Client: A lone tryptophan sits on a helix in a site otherwise made of strands and loops. The target is a gamma-butyrobetaine hydroxylase-like N-terminal domain-containing protein from Pseudomonadota.

Its sequence is: MSAPRPIDIVLHRASHVLEIAWEDGLRHRLPFEYLRVESPSAEVQGHGPGQKVLVAGKRDVGIDAIEPVGHYAVLLRFDDGHASGLFSWPYLRQLGEEQESRWAGYLAALEAAGLSR

The starting minibinder, 79 residues long, is: MPLYVLIIYQRFKNGDLRRGIAYAIPESKIKANIKKVFSGQGYDITEKELEKVHKDVLKDGIAELKAEEASFIILLSLQ

Computed backbone of the complex, before any changes:
């Protein structure tokens, strides 16, 4: 069974939310900040296990563009200059499904590091 | 038999962007899927507009449609 693919993607620039409707009927609303701090780019994930960067200070980040990459991903161009994250459909789906737990872990990591959003 | 992906980009006056996508489209169903995706994006495409968009994507893989309330780019590519 292949992963669901998006059938509708809406960039809500005023409310800073990416909305995705999937072909299996589910919908996710992903805040731009969440997408930024979970970017799949090596800048955020690093080049090996345990090298993920804790990105702070992105509370108000915007997205200026969505660029298609093949039939499997989009490149999100953030207004802070970050445009190196290739968000595949499986990864966006994972982010949607794991949104609550990933966000809670991020906030806990910020607190532990003495950083803020 | 070849299958296509259809993407219709919509730019709203308020700066919001929308992208409707249809997958696994046989050539004979391209026109119907153009209409379906436009409808799902809330645009009631006219028959004249639909014929032009269909012709353009078959020829060039891309079409453009400018309406009073939104602008659209339509892409058709092999899956």
């Amino acid at each position: 069974m292949s992963a669901p693919r998006p059938i509708d993607i809406v960039l809500h620039r005023a409310s800073h939310v990416l909305e995705i409707a999937w072909e299996d009927g589910l919908r996710h609303r992903l805040p731009f900040e969440y997408l930024r701090v979970e970017s799949p780019s090596a800048e955020v994930q690093g080049h090996g296990p345990g090298q993920k960067v804790l990105v702070a200070g992105k509370r108000d980040v915007g997205i200026d563009a969505i660029e298609p990459v093949g039939h499997y991903a989009v490149l999100l161009r953030f207004d802070d200059g970050h445009a190196s994250g290739l968000f595949s459909w499986p990864y966006l789906r994972q982010l949607g499904e794991e949104q609550e737990s990933r966000w809670a872990g991020y906030l806990a990591a910020l607190e532990a590091a003495g950083l803020s959003r | 038999m070849p299958l296509y992906v259809l993407i219709i980009y919509q730019r709203f006056k308020n700066g919001d962007l929308r992208r409707g996508i249809a997958y696994a489209i046989p050539e004979s169903k391209i026109k119907a899927n153009i209409k379906k995706v436009f409808s799902g994006q809330g645009y009631d495409i006219t028959e004249k507009e639909l014929e032009k968009v269909h012709k353009d994507v078959l020829k060039d893989g891309i079409a453009e449609l400018k309406a009073e309330e939104a602008s659209f780019i339509i892409l058709l590519s092999l899956q």

How do they fit together?

Consultant: The binder's second strand pairs with the target's strand through backbone hydrogen bonds to Ile7, Ile9 and Leu11. All structures and outcomes here are a model's predictions, plausible but unverified by measurement. Each trial swaps binder residues in the parent sequence, meaning the best design so far.

Client: The first trial swaps Leu17 to Glu and Arg18 to Pro, both in the second strand. Leu17 pairs with and rests against the target's Leu11, while Arg18 touches the target's Val10 and forms a salt bridge with its Asp8. What's that likely to do to binding?

Consultant: Likely diminish it greatly. The model finds no reliable way to dock the binder. Proline may disrupt the strand as well as remove the salt bridge, but either swap could be responsible.

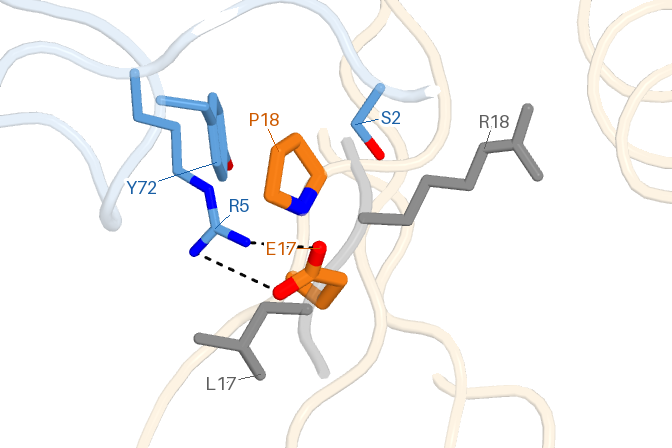
Leu17 to Glu and Arg18 to Pro, with the old binder laid onto the new pose, old side chains gray, new ones orange, and the target's Ser2, Arg5 and Tyr72 blue. In every panel, a dashed line is a polar contact in that particular model; only those that persist from model to model count as bonds in the text.

Client: On the same strand, Asp16 hydrogen-bonds to the backbone of the target's Arg13. Is the Asp16 to Glu variant a stronger or weaker binder than the parent sequence?

Consultant: Much weaker, by prediction, and its placement is uncertain. The charge is unchanged, so perhaps the longer side chain puts the acid in an awkward spot.

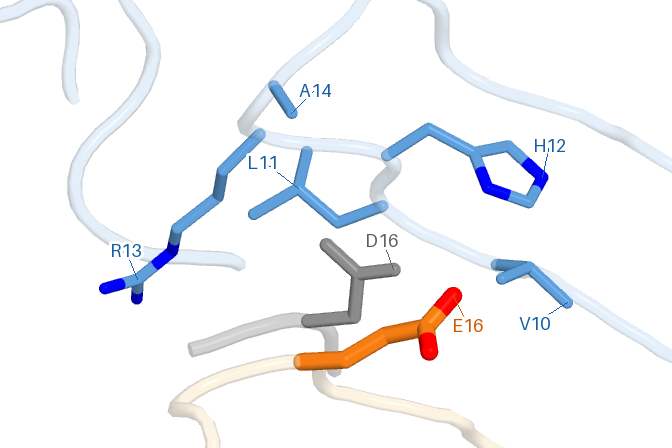
Asp16 to Glu, beside the target's Val10 through Ala14.

Client: Leu78, in the fourth strand, hydrogen-bonds through its backbone to the target's His71. Hypothetically, would Leu78 to Glu make binding worse or better?

Consultant: Worse, the model suggests, with no dependable docking. Glutamate could make the same backbone bond, so that contact doesn't explain the loss.

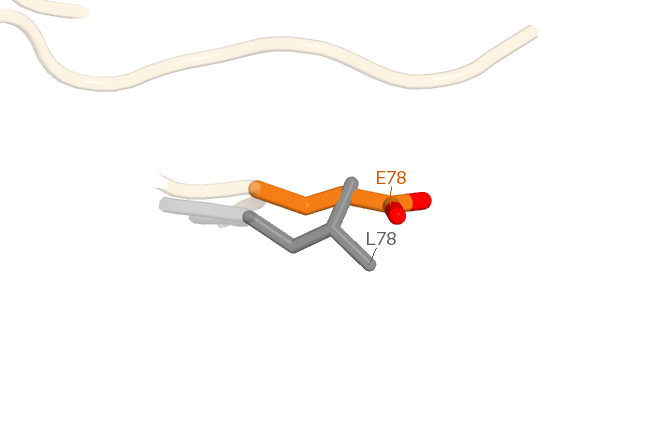
Leu78 to Glu, with no target residue near enough to draw.

Client: How would Arg18 to Lys change engagement, given the arginine's contacts with the target's Asp8 and Val10?

Consultant: It is predicted to weaken engagement sharply, leaving no trustworthy arrangement. Positive charge alone seems insufficient. Arginine's longer reach and flat guanidinium group may let it meet the acid while lying against the valine.

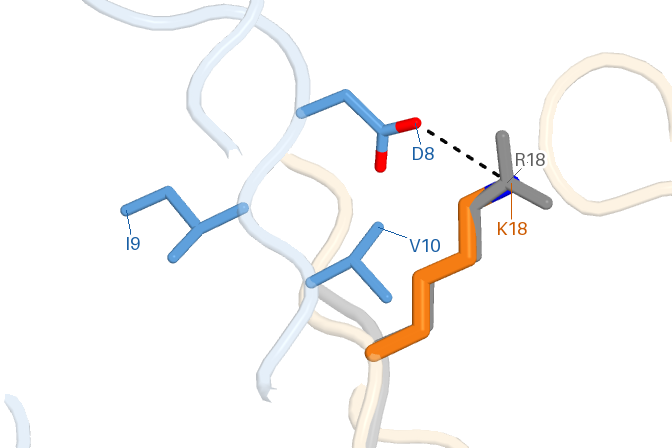
Arg18 to Lys, with the target's Asp8, Ile9 and Val10.

Client: Take Asp16 to Ala with Arg19 to Thr. Asp16 bonds to the target's Arg13. Arg19 pairs with the target's Ile9, touches it and Ile66, and bonds to the Ile66 backbone. Is this variant worth pursuing?

Consultant: Not for binding, which is predicted to stay about the same. Ala16 only grazes the target's Leu11 and Arg13, and Thr19 keeps just the backbone pairing. The binder's Ile7 gains the target's Pro68, while its Ile21 shifts its packing from the target's Pro6 and Ile7 to Trp89. Gains may offset losses.

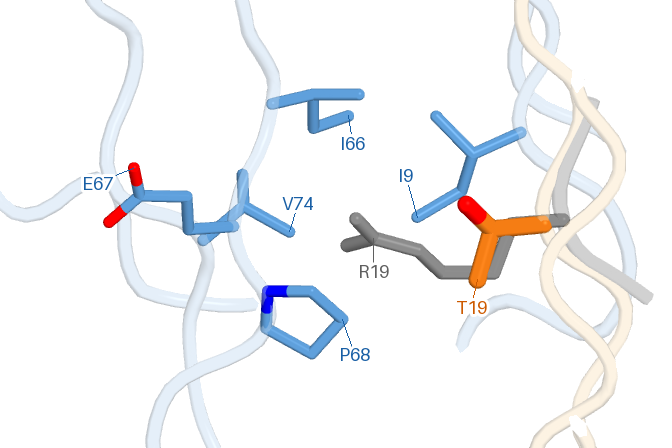
Arg19 to Thr, with the target's Ile9, Ile66, Glu67, Pro68 and Val74.

Client: Ser77, in the fourth strand, hydrogen-bonds to the target's His71. What's Ser77 to His likely to do to binding?

Consultant: Likely diminish it. No convincing complex emerges, possibly because a bulky ring crowds the target's histidine.

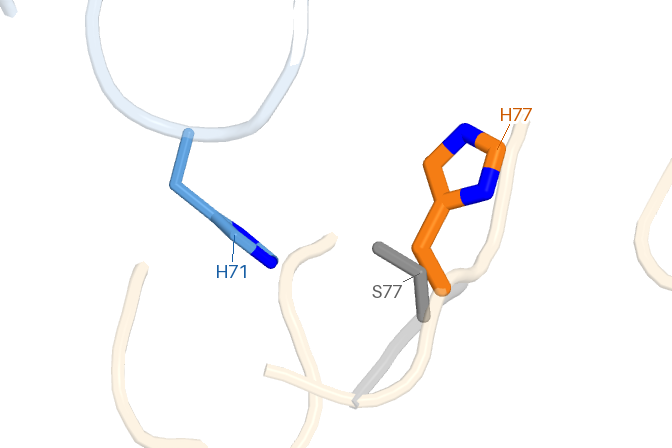
Ser77 to His, beside the target's His71.

Client: Two loop swaps come together, Tyr23 to Met and Gln79 to Glu. Tyr23 lies against the target's Arg5 and Pro6 and bonds to the Pro6 backbone, while Gln79 skims the target's Arg5 and His71. Is this a stronger or weaker binder?

Consultant: Far weaker in the model, with no clear placement. Methionine lacks tyrosine's ring and hydroxyl, which could account for it, though the added acid may contribute.

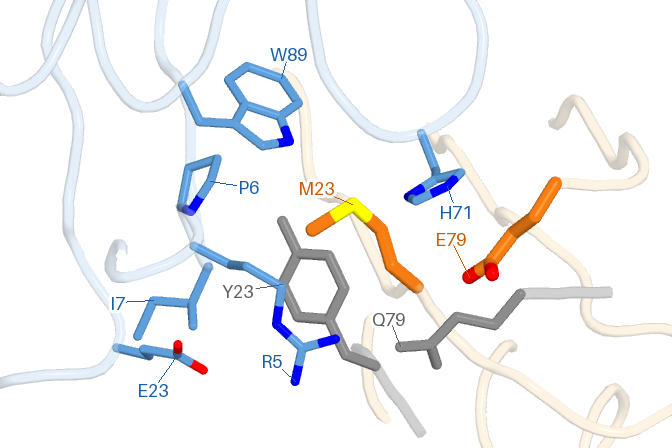
Tyr23 to Met and Gln79 to Glu, with target residues including Arg5, Pro6 and His71.

Client: Leu17 pairs with and touches the target's Leu11, while Gly40, in the first helix, has no lasting target contact. Would Leu17 to Val with Gly40 to Asn make binding worse or better?

Consultant: Better, by prediction, so both enter the parent sequence. Val17 keeps both interactions and Asn40 stays off the interface. The binder's Val5 loses its packing against the target's His71, as does Arg19 against the target's Ile9. Valine's preference for strands may help, but the swaps can't be credited separately.

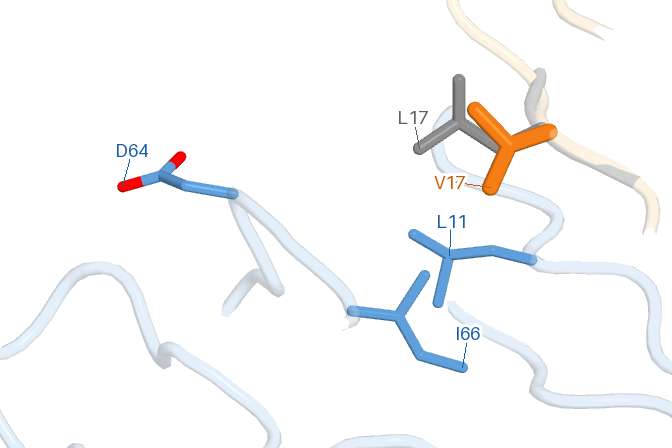
Leu17 to Val, with the target's Leu11, Asp64 and Ile66.

Client: Tyr9, in the first strand, touches the target's Pro68 in the starting design but has no consistent contact in this parent sequence. How would Tyr9 to Val change engagement?

Consultant: It strengthens predicted engagement greatly and is carried forward. Val9 has no consistent contact either, so contacts don't explain the gain. A smaller, beta-branched residue may steady the binder's sheet.

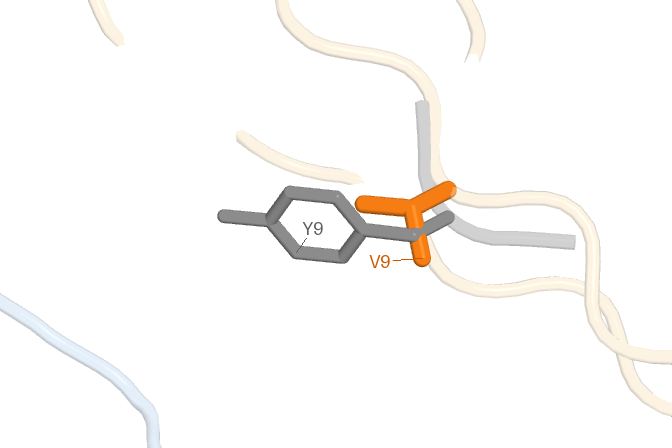
Tyr9 to Val, with no target residue within drawing range.

Client: Gly15, in the second strand, just brushes the target's Arg13. Is Gly15 to Gln worth pursuing?

Consultant: Not for binding, which is expected to be essentially unchanged, so glycine stays. Gln15 does lean on that arginine, apparently to little benefit.

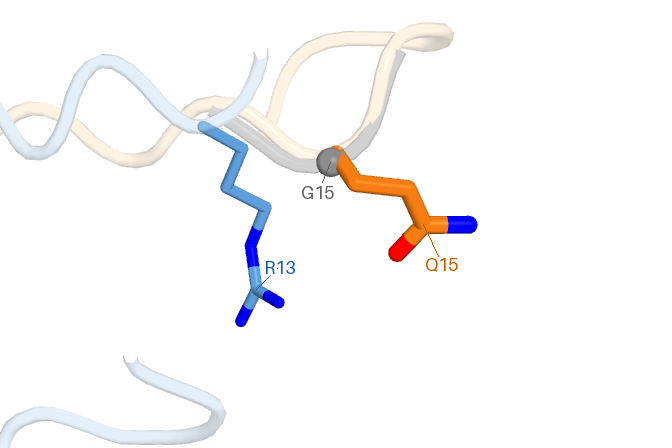
Gly15 to Gln, beside the target's Arg13.

Client: Arg18 still bridges to the target's Asp8 and touches its Val10. What's Arg18 to Trp likely to do to binding?

Consultant: Likely diminish it severely. The binder can't be placed reliably. An aromatic ring cannot form the salt bridge, and together with the lysine result, this suggests a specific need for arginine.

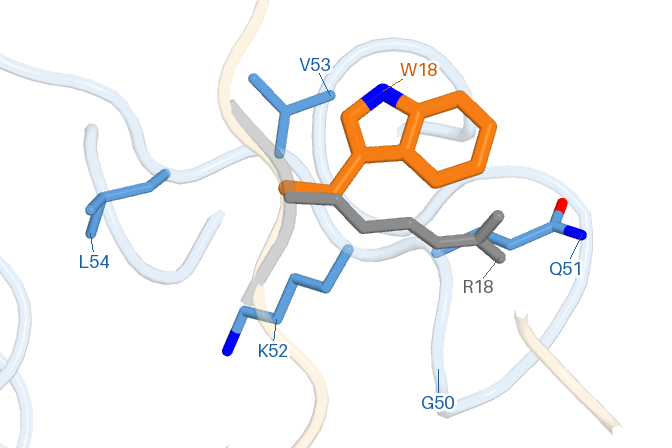
Arg18 to Trp, with the old binder laid onto the new pose and the target's Gly50 through Leu54 drawn.

Client: Arg19 now pairs with the target's Ile9 and touches its Pro68. Is the Arg19 to Ile variant stronger or weaker than the parent sequence?

Consultant: Much stronger, as modelled, and it becomes the parent sequence. Ile19 keeps the pairing and nestles against the target's Ile66 and Pro68. The binder's Ile7 and Val9 also reach that proline, and its Ile7 meets the target's His71. The binder's Asp16, Arg18 and Ile21 lose packing against the target's His12, Asp8 and Pro6 respectively, though the salt bridge survives. A compact nonpolar side chain probably suits this greasy patch and lets the first strand close in.

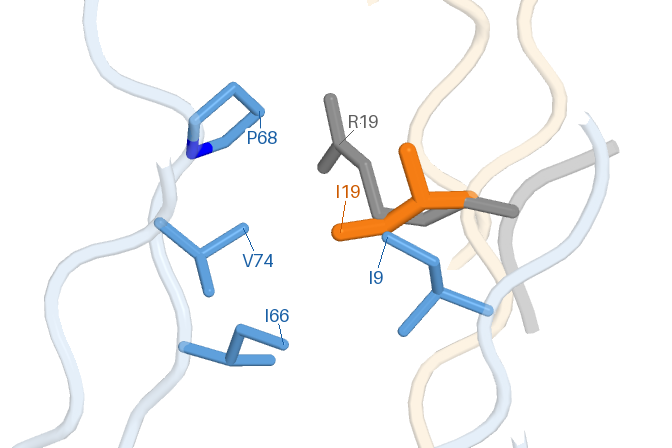
Arg19 to Ile, with the target's Ile9, Ile66, Pro68 and Val74.

Client: Val17 pairs with the target's Leu11 and touches both it and Ile66. Hypothetically, would Val17 to Ala make binding worse or better?

Consultant: Neither, by prediction, so valine stays. Ala17 keeps the target's Leu11 but loses Ile66. The binder's Arg11 also loses a salt bridge to the target's Glu67, and Ile19 leaves the target's Pro68. Backbone pairing may matter more here than side-chain bulk.

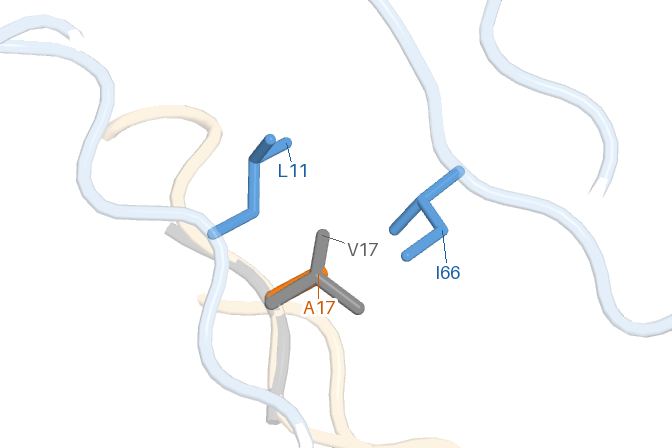
Val17 to Ala, with the target's Leu11 and Ile66.

Client: Arg11, in the first strand, makes that bridge to the target's Glu67 and bonds to its Ile66 backbone. How would Arg11 to Leu change engagement?

Consultant: It leaves computed engagement about the same and isn't kept. The new leucine makes no persistent target contact, so those polar links look dispensable, perhaps because water competes for them.

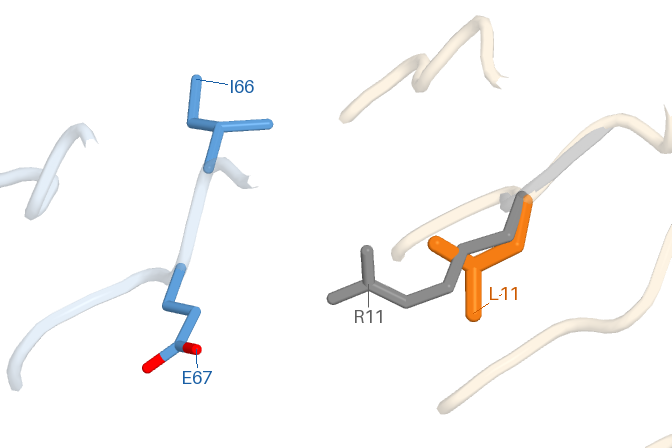
Arg11 to Leu, with the target's Ile66 and Glu67.

Client: Val37 sits in the first helix, without regular target contact. Is Val37 to Ile worth pursuing?

Consultant: Not for binding, which is predicted to hold level, so valine remains. Ile37 is also off the interface, where an extra carbon probably matters little.

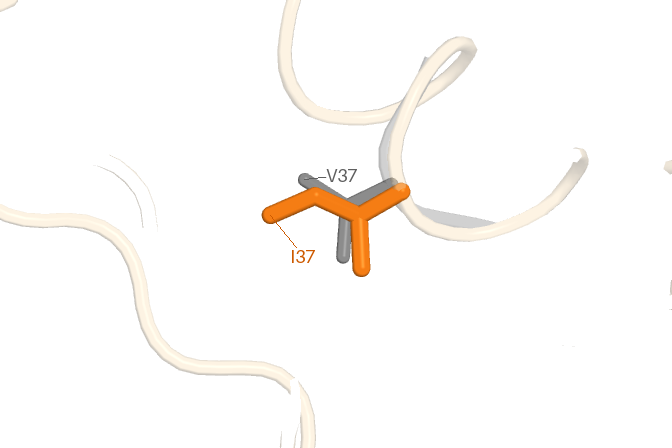
Val37 to Ile, with no target residue close enough to show.

Client: Ile19 pairs with the target's Ile9 and rests on its Ile66 and Pro68. What's Ile19 to Lys likely to do to binding?

Consultant: Likely diminish it greatly. Lys19 retains only the backbone pairing, and the binder's Ile7 and Val9 lose their packing against the target. Like arginine, lysine seems too long and charged for this nonpolar patch.

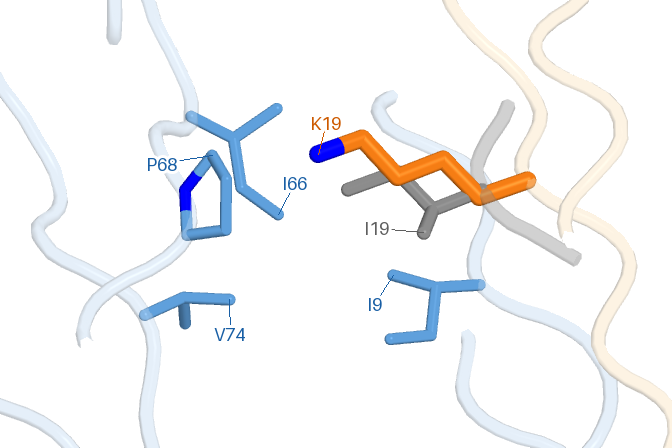
Ile19 to Lys, with the target's Ile9, Ile66, Pro68 and Val74.

Client: Asp16 bonds to the target's Arg13 backbone, and Ser77 now only grazes the target's His71. Is Asp16 to Met with Ser77 to Asn stronger or weaker than the parent sequence?

Consultant: Neither. It is modelled as about on par, and the parent sequence stands. Met16 lies against the target's Val10, and Asn77 skims its Gly70 and His71. New packing may make up for the lost hydrogen bond.

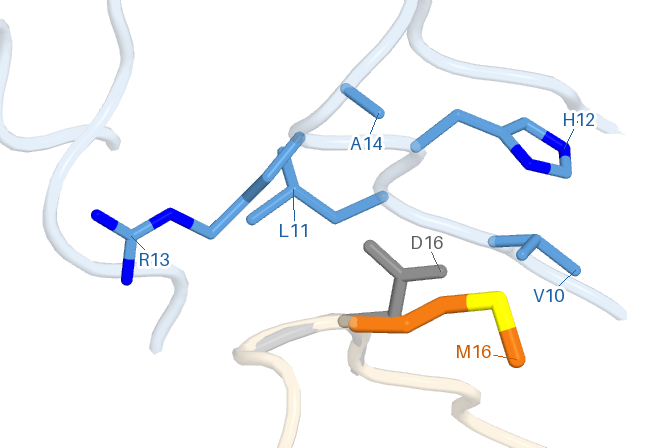
Asp16 to Met, beside the target's Val10 through Ala14.

Client: Val5, in the first strand, touches the target's His71 again, while Ile19 holds the target's Ile9 backbone, Ile66 and Pro68. Would Val5 to Thr with Ile19 to Trp make binding worse or better?

Consultant: Worse, by prediction. Thr5 hardly reaches the histidine. Trp19 keeps the pairing and spreads over the target's Ile9, Ile66, Glu67, Pro68 and Val74. The binder's Ile21 regains the target's Pro6 and Ile7, and Ser77 its bond to the target's His71, but the binder's Ile7 and Val9 lose their packing. The large ring may hold the first strand away, though threonine could share the blame.

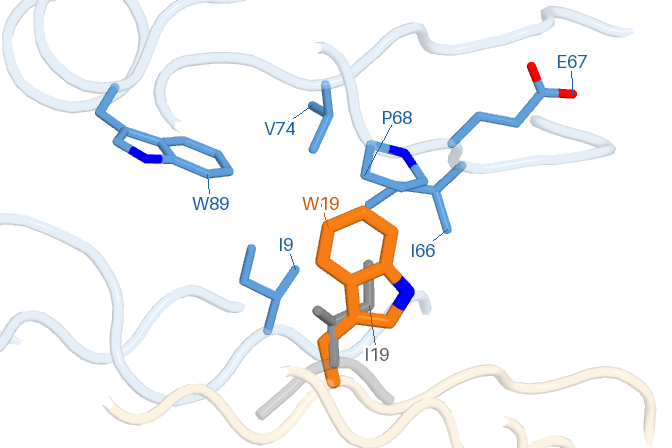
Ile19 to Trp, with the target's Ile9, Ile66, Glu67, Pro68, Val74 and Trp89.

Client: Which design comes out best overall?

Consultant: The one carrying Tyr9 to Val, Leu17 to Val, Arg19 to Ile and Gly40 to Asn. It is predicted to bind far better than the start, with a confidently modelled interface.

Its sequence is: MPLYVLIIVQRFKNGDVRIGIAYAIPESKIKANIKKVFSNQGYDITEKELEKVHKDVLKDGIAELKAEEASFIILLSLQ

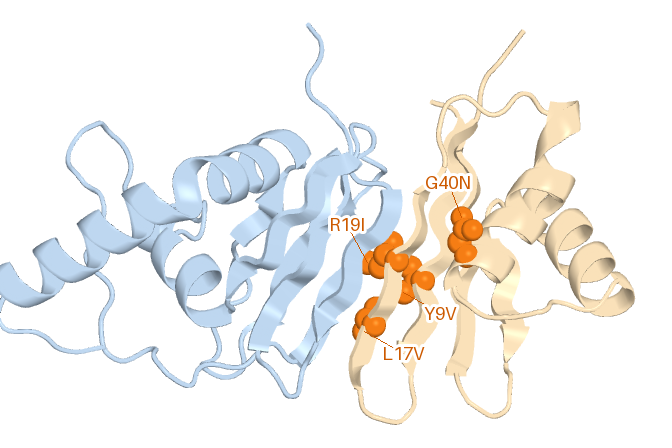
The whole final complex, with the target pale blue, the binder pale orange and side chains that differ from the start as orange spheres.

Client: So what does this target want from a binder?

Consultant: The predictions favor a strand whose positions 17, 19 and 21 pair with the backbone of the target's Leu11, Ile9 and Ile7. Position 18 does best with arginine, facing the target's Asp8 and Val10. Position 19 does best with a compact hydrophobic residue, isoleucine, which joins the binder's Ile7 and Val9 around the target's Pro68. Valine beats tyrosine at 9, and valine or alanine serves at 17.

They also favor keeping Tyr23 against the target's Arg5 and Pro6, though that rests on a double swap, and Leu78 by the target's His71. Binder positions 11, 15 and 37 tolerate the swaps tried. The predictions argue against replacing Arg18, against long charged residues and possibly tryptophan at 19, and against glutamate at 16 or 78 and histidine at 77.